Client: The target is the bacterial VapC45 PIN like domain-containing protein.

Target sequence: MVNLLNPELRVRDLRKLVAPYLHEVKWDRGVDETSEWVLASHEDNAHKSNLISWLNSKNISGTFEVIITDKAWSNLRYLNWSQLLFGLASYFDQENILIISSDRTWVMEYSPQQIVRFGQW

Starting nanobody: EVQLVESGGGLVQPGGSLTLSCAASGFTFSDYGMAWYRQAPGKKRELVAGILTDGDTFYMDSVKGRFTISRDNAKNSVYLQMNSLRAEDTAVYYCAAYDFGPNYKEYWGQGTLVTVSS

Predicted starting complex, target first:
Amino acid sequence: MVNLLNPELRVRDLRKLVAPYLHEVKWDRGVDETSEWVLASHEDNAHKSNLISWLNSKNISGTFEVIITDKAWSNLRYLNWSQLLFGLASYFDQENILIISSDRTWVMEYSPQQIVRFGQW
Amino acid sequence: EVQLVESGGGLVQPGGSLTLSCAASGFTFSDYGMAWYRQAPGKKRELVAGILTDGDTFYMDSVKGRFTISRDNAKNSVYLQMNSLRAEDTAVYYCAAYDFGPNYKEYWGQGTLVTVSS
Repeated sequence: MVNLLNPELRVRDLRKLVAPYLHEVKWDRGVDETSEWVLASHEDNAHKSNLISWLNSKNISGTFEVIITDKAWSNLRYLNWSQLLFGLASYFDQENILIISSDRTWVMEYSPQQIVRFGQW
Repeated sequence: EVQLVESGGGLVQPGGSLTLSCAASGFTFSDYGMAWYRQAPGKKRELVAGILTDGDTFYMDSVKGRFTISRDNAKNSVYLQMNSLRAEDTAVYYCAAYDFGPNYKEYWGQGTLVTVSS
């Protein structure tokens, strides 16, 4: 069982456990089921409500820990799910972002085009 | 009928301190997570700090060690203690309430201005 919270793991180790396997992710269908991408505009209340409802459907505990990082793995941070939801507008901004479950079973990818997808290994 | 009313904003010198308060009404306060956001002129609104229903707290990196969020469920209030203020902390500060449960809800206050200037 993979545990990305293991304090012996360096950023380099975390990247090796995740980055080579990203193309193996099976992406869930989005809100309208025609795409894996969900609109994540924090300026549009309808998009925000749909996004939150879709994320809630993933049934992730608010205390579940995740890793958020840029694609270069230069700015890595640990959060729980509730903290991520509170900060979506701050994290979903002008950079590509990966959000990885601490057990490495699912991942989210945000694109600066204001779209996000959720997938599982 | 939901209201979030911020207070405590004002003019303060760099290095100074301020306490923001947010009084909530019209919903079951203890069931909501609470947060402070800020918006500087010409910038997007950004999360500053949050406090969960169980009292667990989190902060954005730029304010860690300087700001403290707290809540008092008996007074239906959330607070932001801001220490070691800097010019870049100048913004309108907004109180927000979130229920991320099956019936997602989000409420916002009108904001209180904090100006950090010599």

Consultant: All structures and outcomes here come from computed predictions, not from measurements of binding.

Client: The first trial is G101T, in the binder's CDR3, where Gly101 only grazes target Asn56. What happens?

Consultant: Predicted affinity decreases relative to the reference, meaning the best design so far. The variant has no reliable placement on the target, perhaps because the loop, as it stands, accommodates a branched side chain poorly.

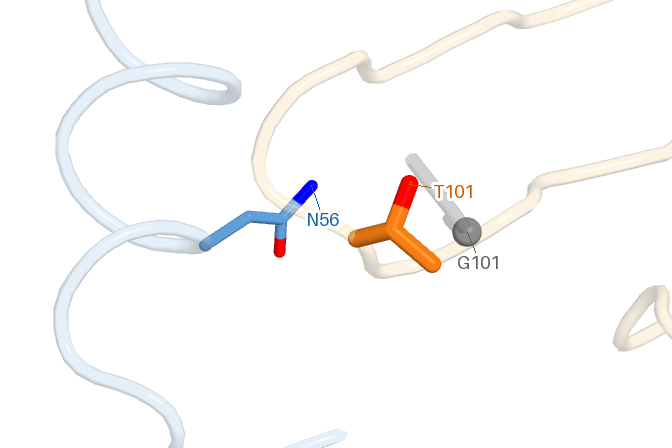
G101T beside target Asn56, with the old side chain gray, the new one orange and target residues blue. Each close-up shows one of several predicted models, with close polar atoms joined by dashes; the discussion ignores those that don't recur across predictions.

Client: What about D99N? Asp99, also in CDR3, makes no consistent target contact.

Consultant: It is predicted to destabilize the complex, and the binding mode becomes uncertain. Contacts don't explain this result.

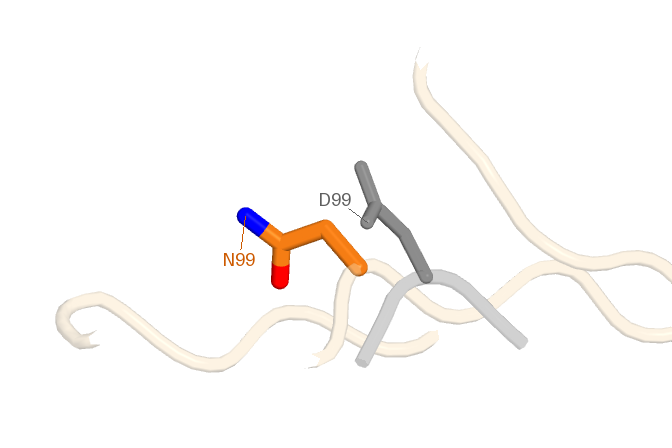
D99N, with no target residue near enough to draw.

Client: And G101H, replacing the glycine that brushes target Asn56?

Consultant: Histidine is predicted to diminish binding, so the start remains the reference. No dependable pose emerges; the ring may be awkward for this loop.

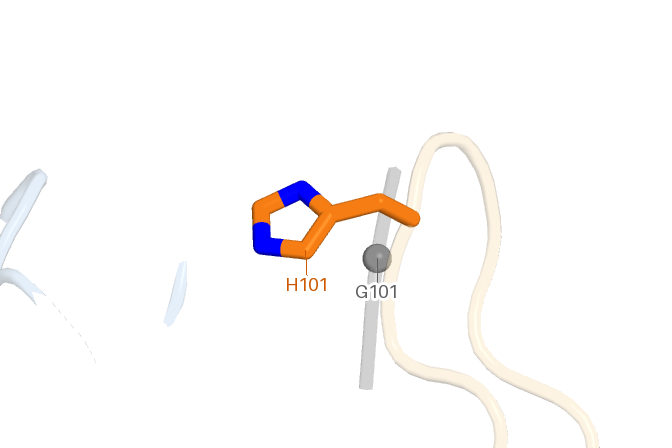
G101H, with no target residue in drawing range.

Client: P102D changes a CDR3 proline that has no lasting contact with the target.

Consultant: Predicted affinity increases, and this becomes the reference. Asp102 only skims target Ser49, so the gain may owe more to freeing the backbone from proline's ring.

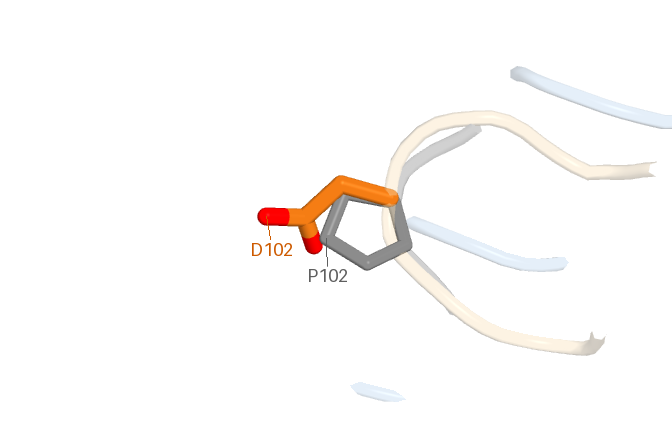
P102D, with no target residue close enough to show.

Client: With Asp102 in place, binder Gly101 lightly touches target Ile52 and Asn56. What does G101Q do?

Consultant: It is predicted to destabilize the complex severely. The nanobody cannot be placed with confidence, suggesting that a long side chain suits this position poorly.

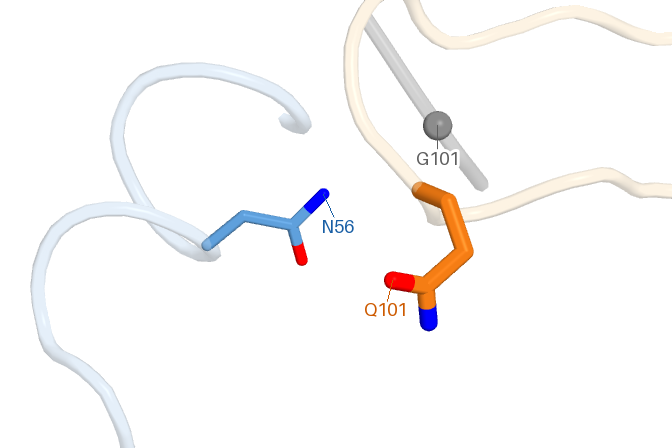
G101Q near target Asn56.

Client: Next comes G101T on the Asp102 reference, replacing that same glycine near target Ile52 and Asn56.

Consultant: This time it is predicted to boost binding, and it is kept. Thr101 merely grazes the same residues. Only position 102 differs from the first trial, so threonine probably supports a useful loop shape beside aspartate but not beside proline.

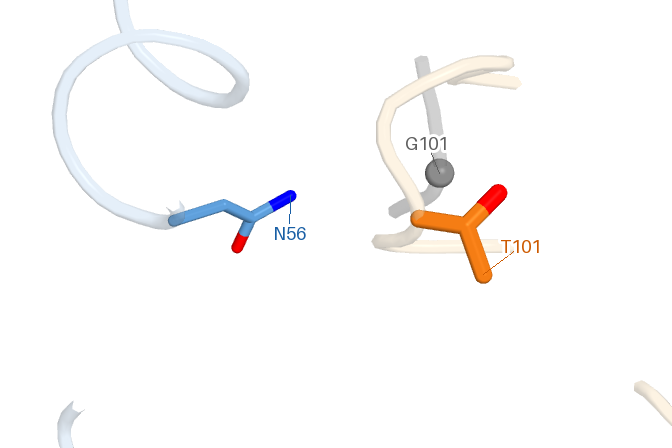
G101T in the Asp102 background, with target Asn56.

Client: In CDR2, Phe58 rests against target Gln83 and Phe86. How does F58N fare?

Consultant: Predicted affinity decreases sharply, and no trustworthy pose remains. Small, polar asparagine presumably cannot replace the ring's broad nonpolar contact with that helix.

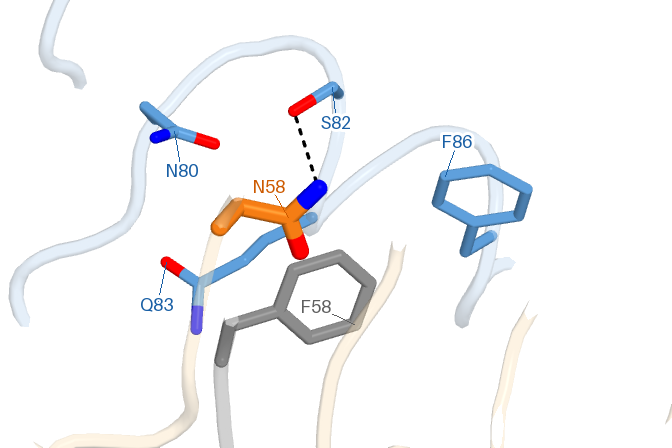
F58N with target Asn80, Ser82, Gln83 and Phe86.

Client: Y104Q replaces a CDR3 tyrosine lying against target Ser49 and Ile52.

Consultant: That is predicted to diminish binding greatly. The arrangement becomes uncertain, possibly because flexible glutamine offers no flat face to cover the isoleucine.

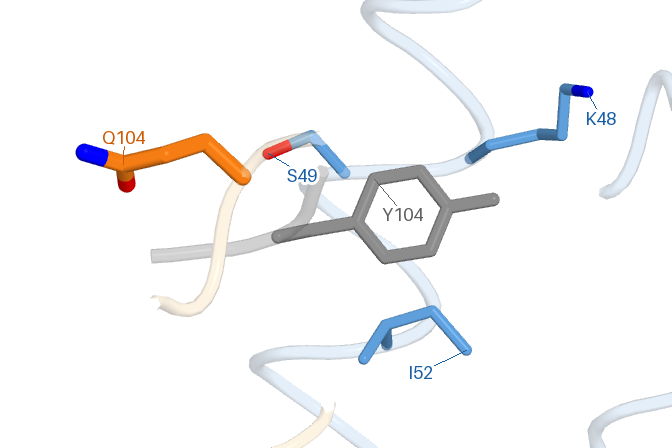
Y104Q with target Lys48, Ser49 and Ile52.

Client: And Y104F, at the same contact with target Ser49 and Ile52?

Consultant: Again predicted affinity decreases steeply, with no reliable placement. Only the hydroxyl is missing, so it seems important, although no hydrogen bond to the target explains why.

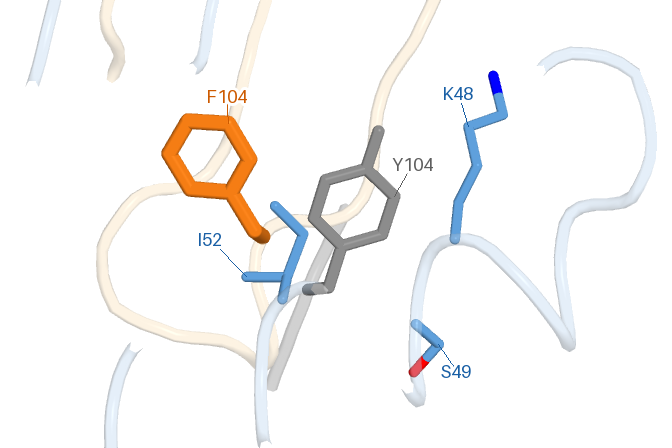
Y104F beside target Lys48, Ser49 and Ile52.

Client: What if Y104V puts valine where that tyrosine meets target Ser49 and Ile52?

Consultant: It is predicted to destabilize the complex strongly, leaving the pose unresolved. Together, these substitutions suggest the site needs both tyrosine's ring and its polar tip.

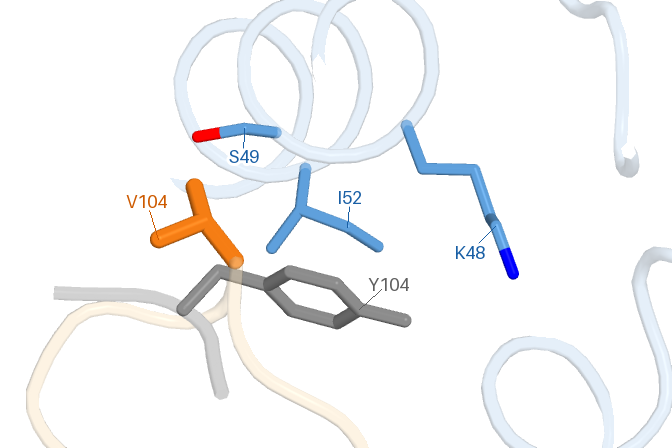
Y104V alongside target Lys48, Ser49 and Ile52.

Client: In the reference, binder Asp102 now hydrogen-bonds to target Asn56. What does D102S do?

Consultant: Predicted affinity decreases. Ser102 just brushes Asn56 and the bond is gone, probably because serine has less reach.

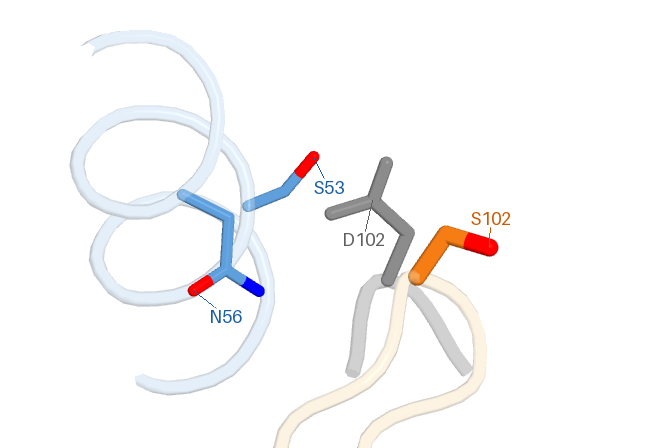
D102S with target Ser53 and Asn56.

Client: F58Y adds a hydroxyl to the binder ring that contacts target Gln83 and Phe86.

Consultant: The addition is predicted to diminish binding drastically. No convincing pose is found; the hydroxyl may crowd the site or be buried without a partner.

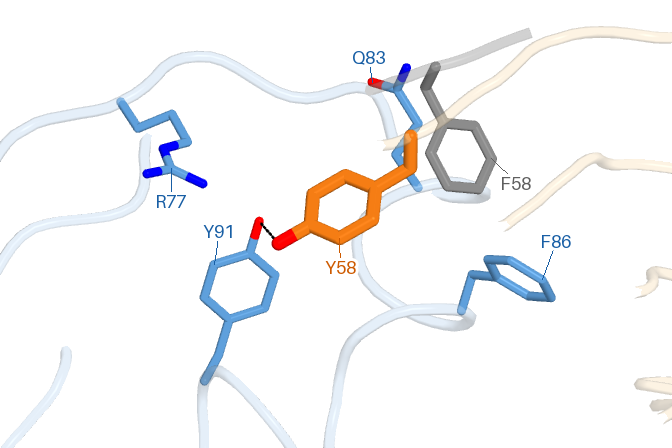
F58Y among target Arg77, Gln83, Phe86 and Tyr91.

Client: How about Y98M? Tyr98 in CDR3 sits against target Phe86.

Consultant: It is predicted to stabilize the complex and joins the reference. Met98 keeps the Phe86 contact. Elsewhere, the backbone of binder Tyr59 gains a hydrogen bond to target Gln83, while binder Asp102 and Tyr104 gain packing against target Ser53 and Lys48, respectively. Slimmer methionine may let the surfaces settle closer together.

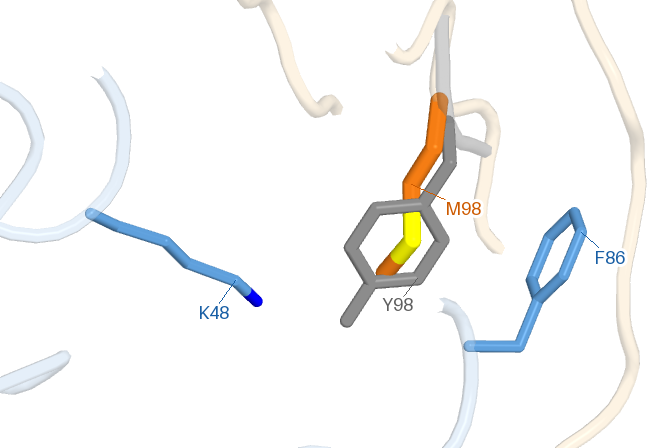
Y98M with target Lys48 and Phe86.

Client: D102P restores the binder's proline, where aspartate contacts target Ser53 and hydrogen-bonds to Asn56.

Consultant: Predicted affinity decreases greatly. Pro102 makes a backbone hydrogen bond to Ser53, but that apparently cannot offset losing the Asn56 bond and stiffening the loop.

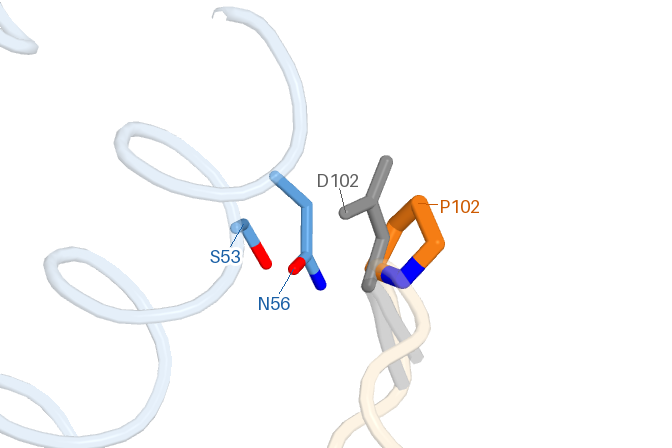
D102P beside target Ser53 and Asn56.

Client: And D102H, replacing the same partner of target Ser53 and Asn56?

Consultant: This is predicted to destabilize the complex substantially. His102 makes only glancing contact with both, and binder Tyr59 loses its bond to target Gln83. The bulkier ring may shift how the whole nanobody sits.

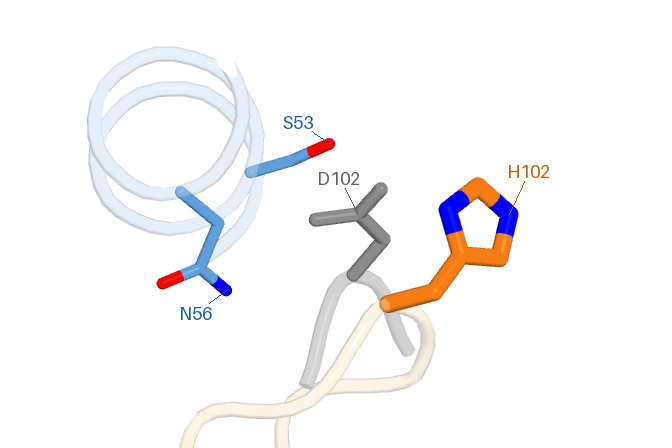
D102H near target Ser53 and Asn56.

Client: L52T changes the binder's CDR2 leucine, which leans on target Ser82.

Consultant: Predicted affinity increases, and the mutation is carried forward. Thr52 hardly reaches Ser82, so added contact isn't the explanation. A smaller, polar residue may simply be easier to accommodate beside that serine.

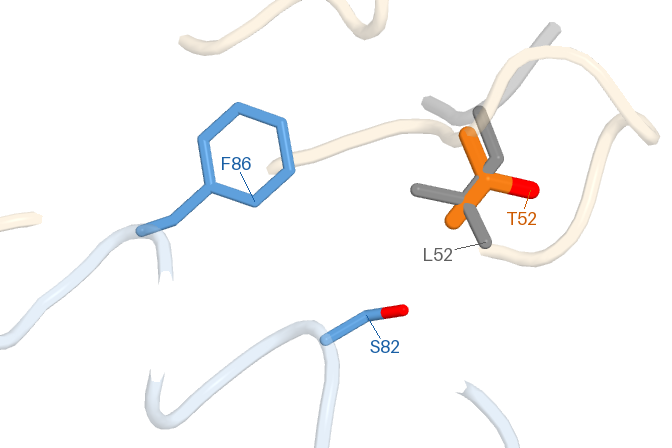
L52T with target Ser82 and Phe86.

Client: What about M98V, where the binder's methionine meets target Phe86?

Consultant: Predicted affinity is essentially unchanged, so the reference keeps Met98. Val98 also contacts Phe86, and binder Asp102 gains a hydrogen bond to target Ser53 without clear benefit. Either nonpolar side chain seems sufficient.

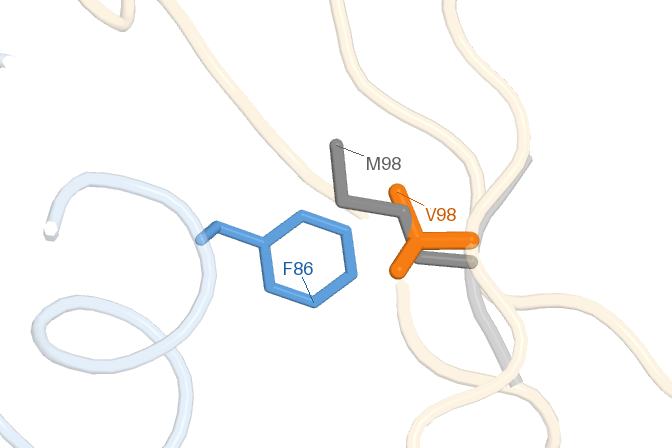
M98V beside target Phe86.

Client: Binder Phe100 nestles against target Ile52, Leu85 and Phe86, and its backbone hydrogen-bonds to Asn56. What follows from F100A?

Consultant: It is predicted to diminish binding severely, with no dependable pose. A methyl group presumably cannot fill the hydrophobic space where the ring bridges two target helices.

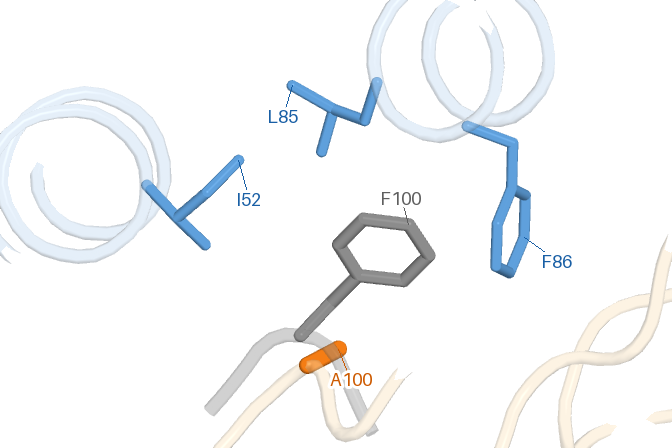
F100A with target Ile52, Leu85 and Phe86.

Client: M34L alters a CDR1 methionine that only just reaches target Phe86.

Consultant: Predicted binding stays about level, and Met34 is retained. Leu34 touches Phe86 just as faintly, consistent with a conservative swap at a marginal contact.

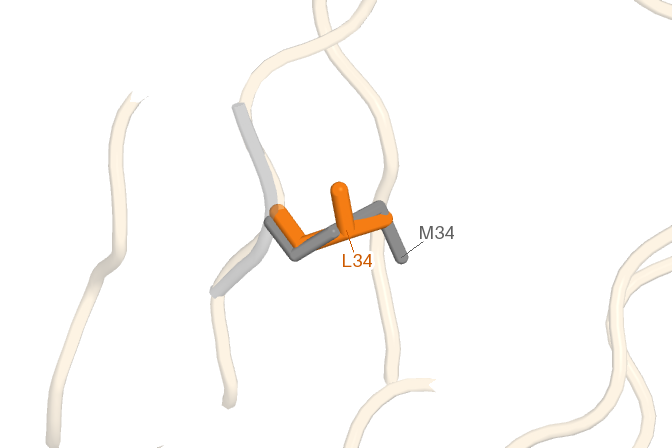
M34L, with no target residue near enough to draw.

Client: Which design is best overall?

Consultant: The one carrying L52T, Y98M, G101T and P102D. Its predicted binding is far better than the start's, and its interface is modelled with confidence.

Final sequence: EVQLVESGGGLVQPGGSLTLSCAASGFTFSDYGMAWYRQAPGKKRELVAGITTDGDTFYMDSVKGRFTISRDNAKNSVYLQMNSLRAEDTAVYYCAAMDFTDNYKEYWGQGTLVTVSS

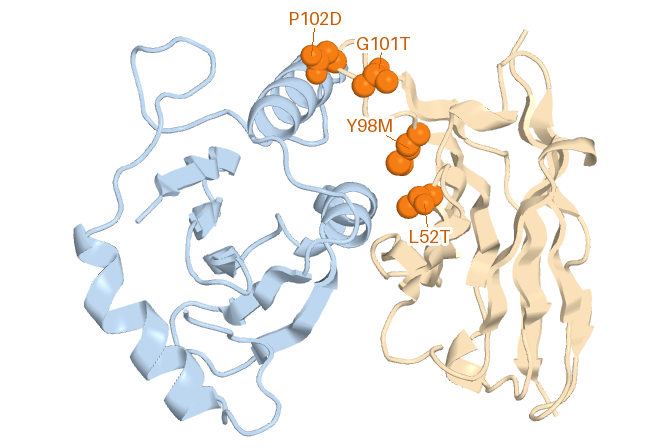
The final complex, with the target pale blue, the binder pale orange and side chains that differ from the start as orange spheres.

Client: So what does this target want from a binder?

Consultant: The predictions favor a largely nonpolar cradle around target Phe86, formed by binder Ala35, Tyr37, Leu47, Phe58, Met98 and Phe100. They prefer phenylalanine at 58 and 100, and methionine or valine over tyrosine at 98. Nearby, threonine does better than leucine at binder position 52.

Along the target helix from Lys48 to Asn56, they favor binder Tyr104 for packing and Asp102 for hydrogen bonding, with Thr101 helping once that aspartate is present. Modelled salt bridges join binder Glu106 to target Lys48 and binder Lys44 to target Asp93, though no trial tests them.

On the binder, they argue against shrinking Phe100, replacing Asp102, or putting glutamine or histidine at 101. Even adding a hydroxyl to Phe58 or removing one from Tyr104 is predicted to diminish binding greatly.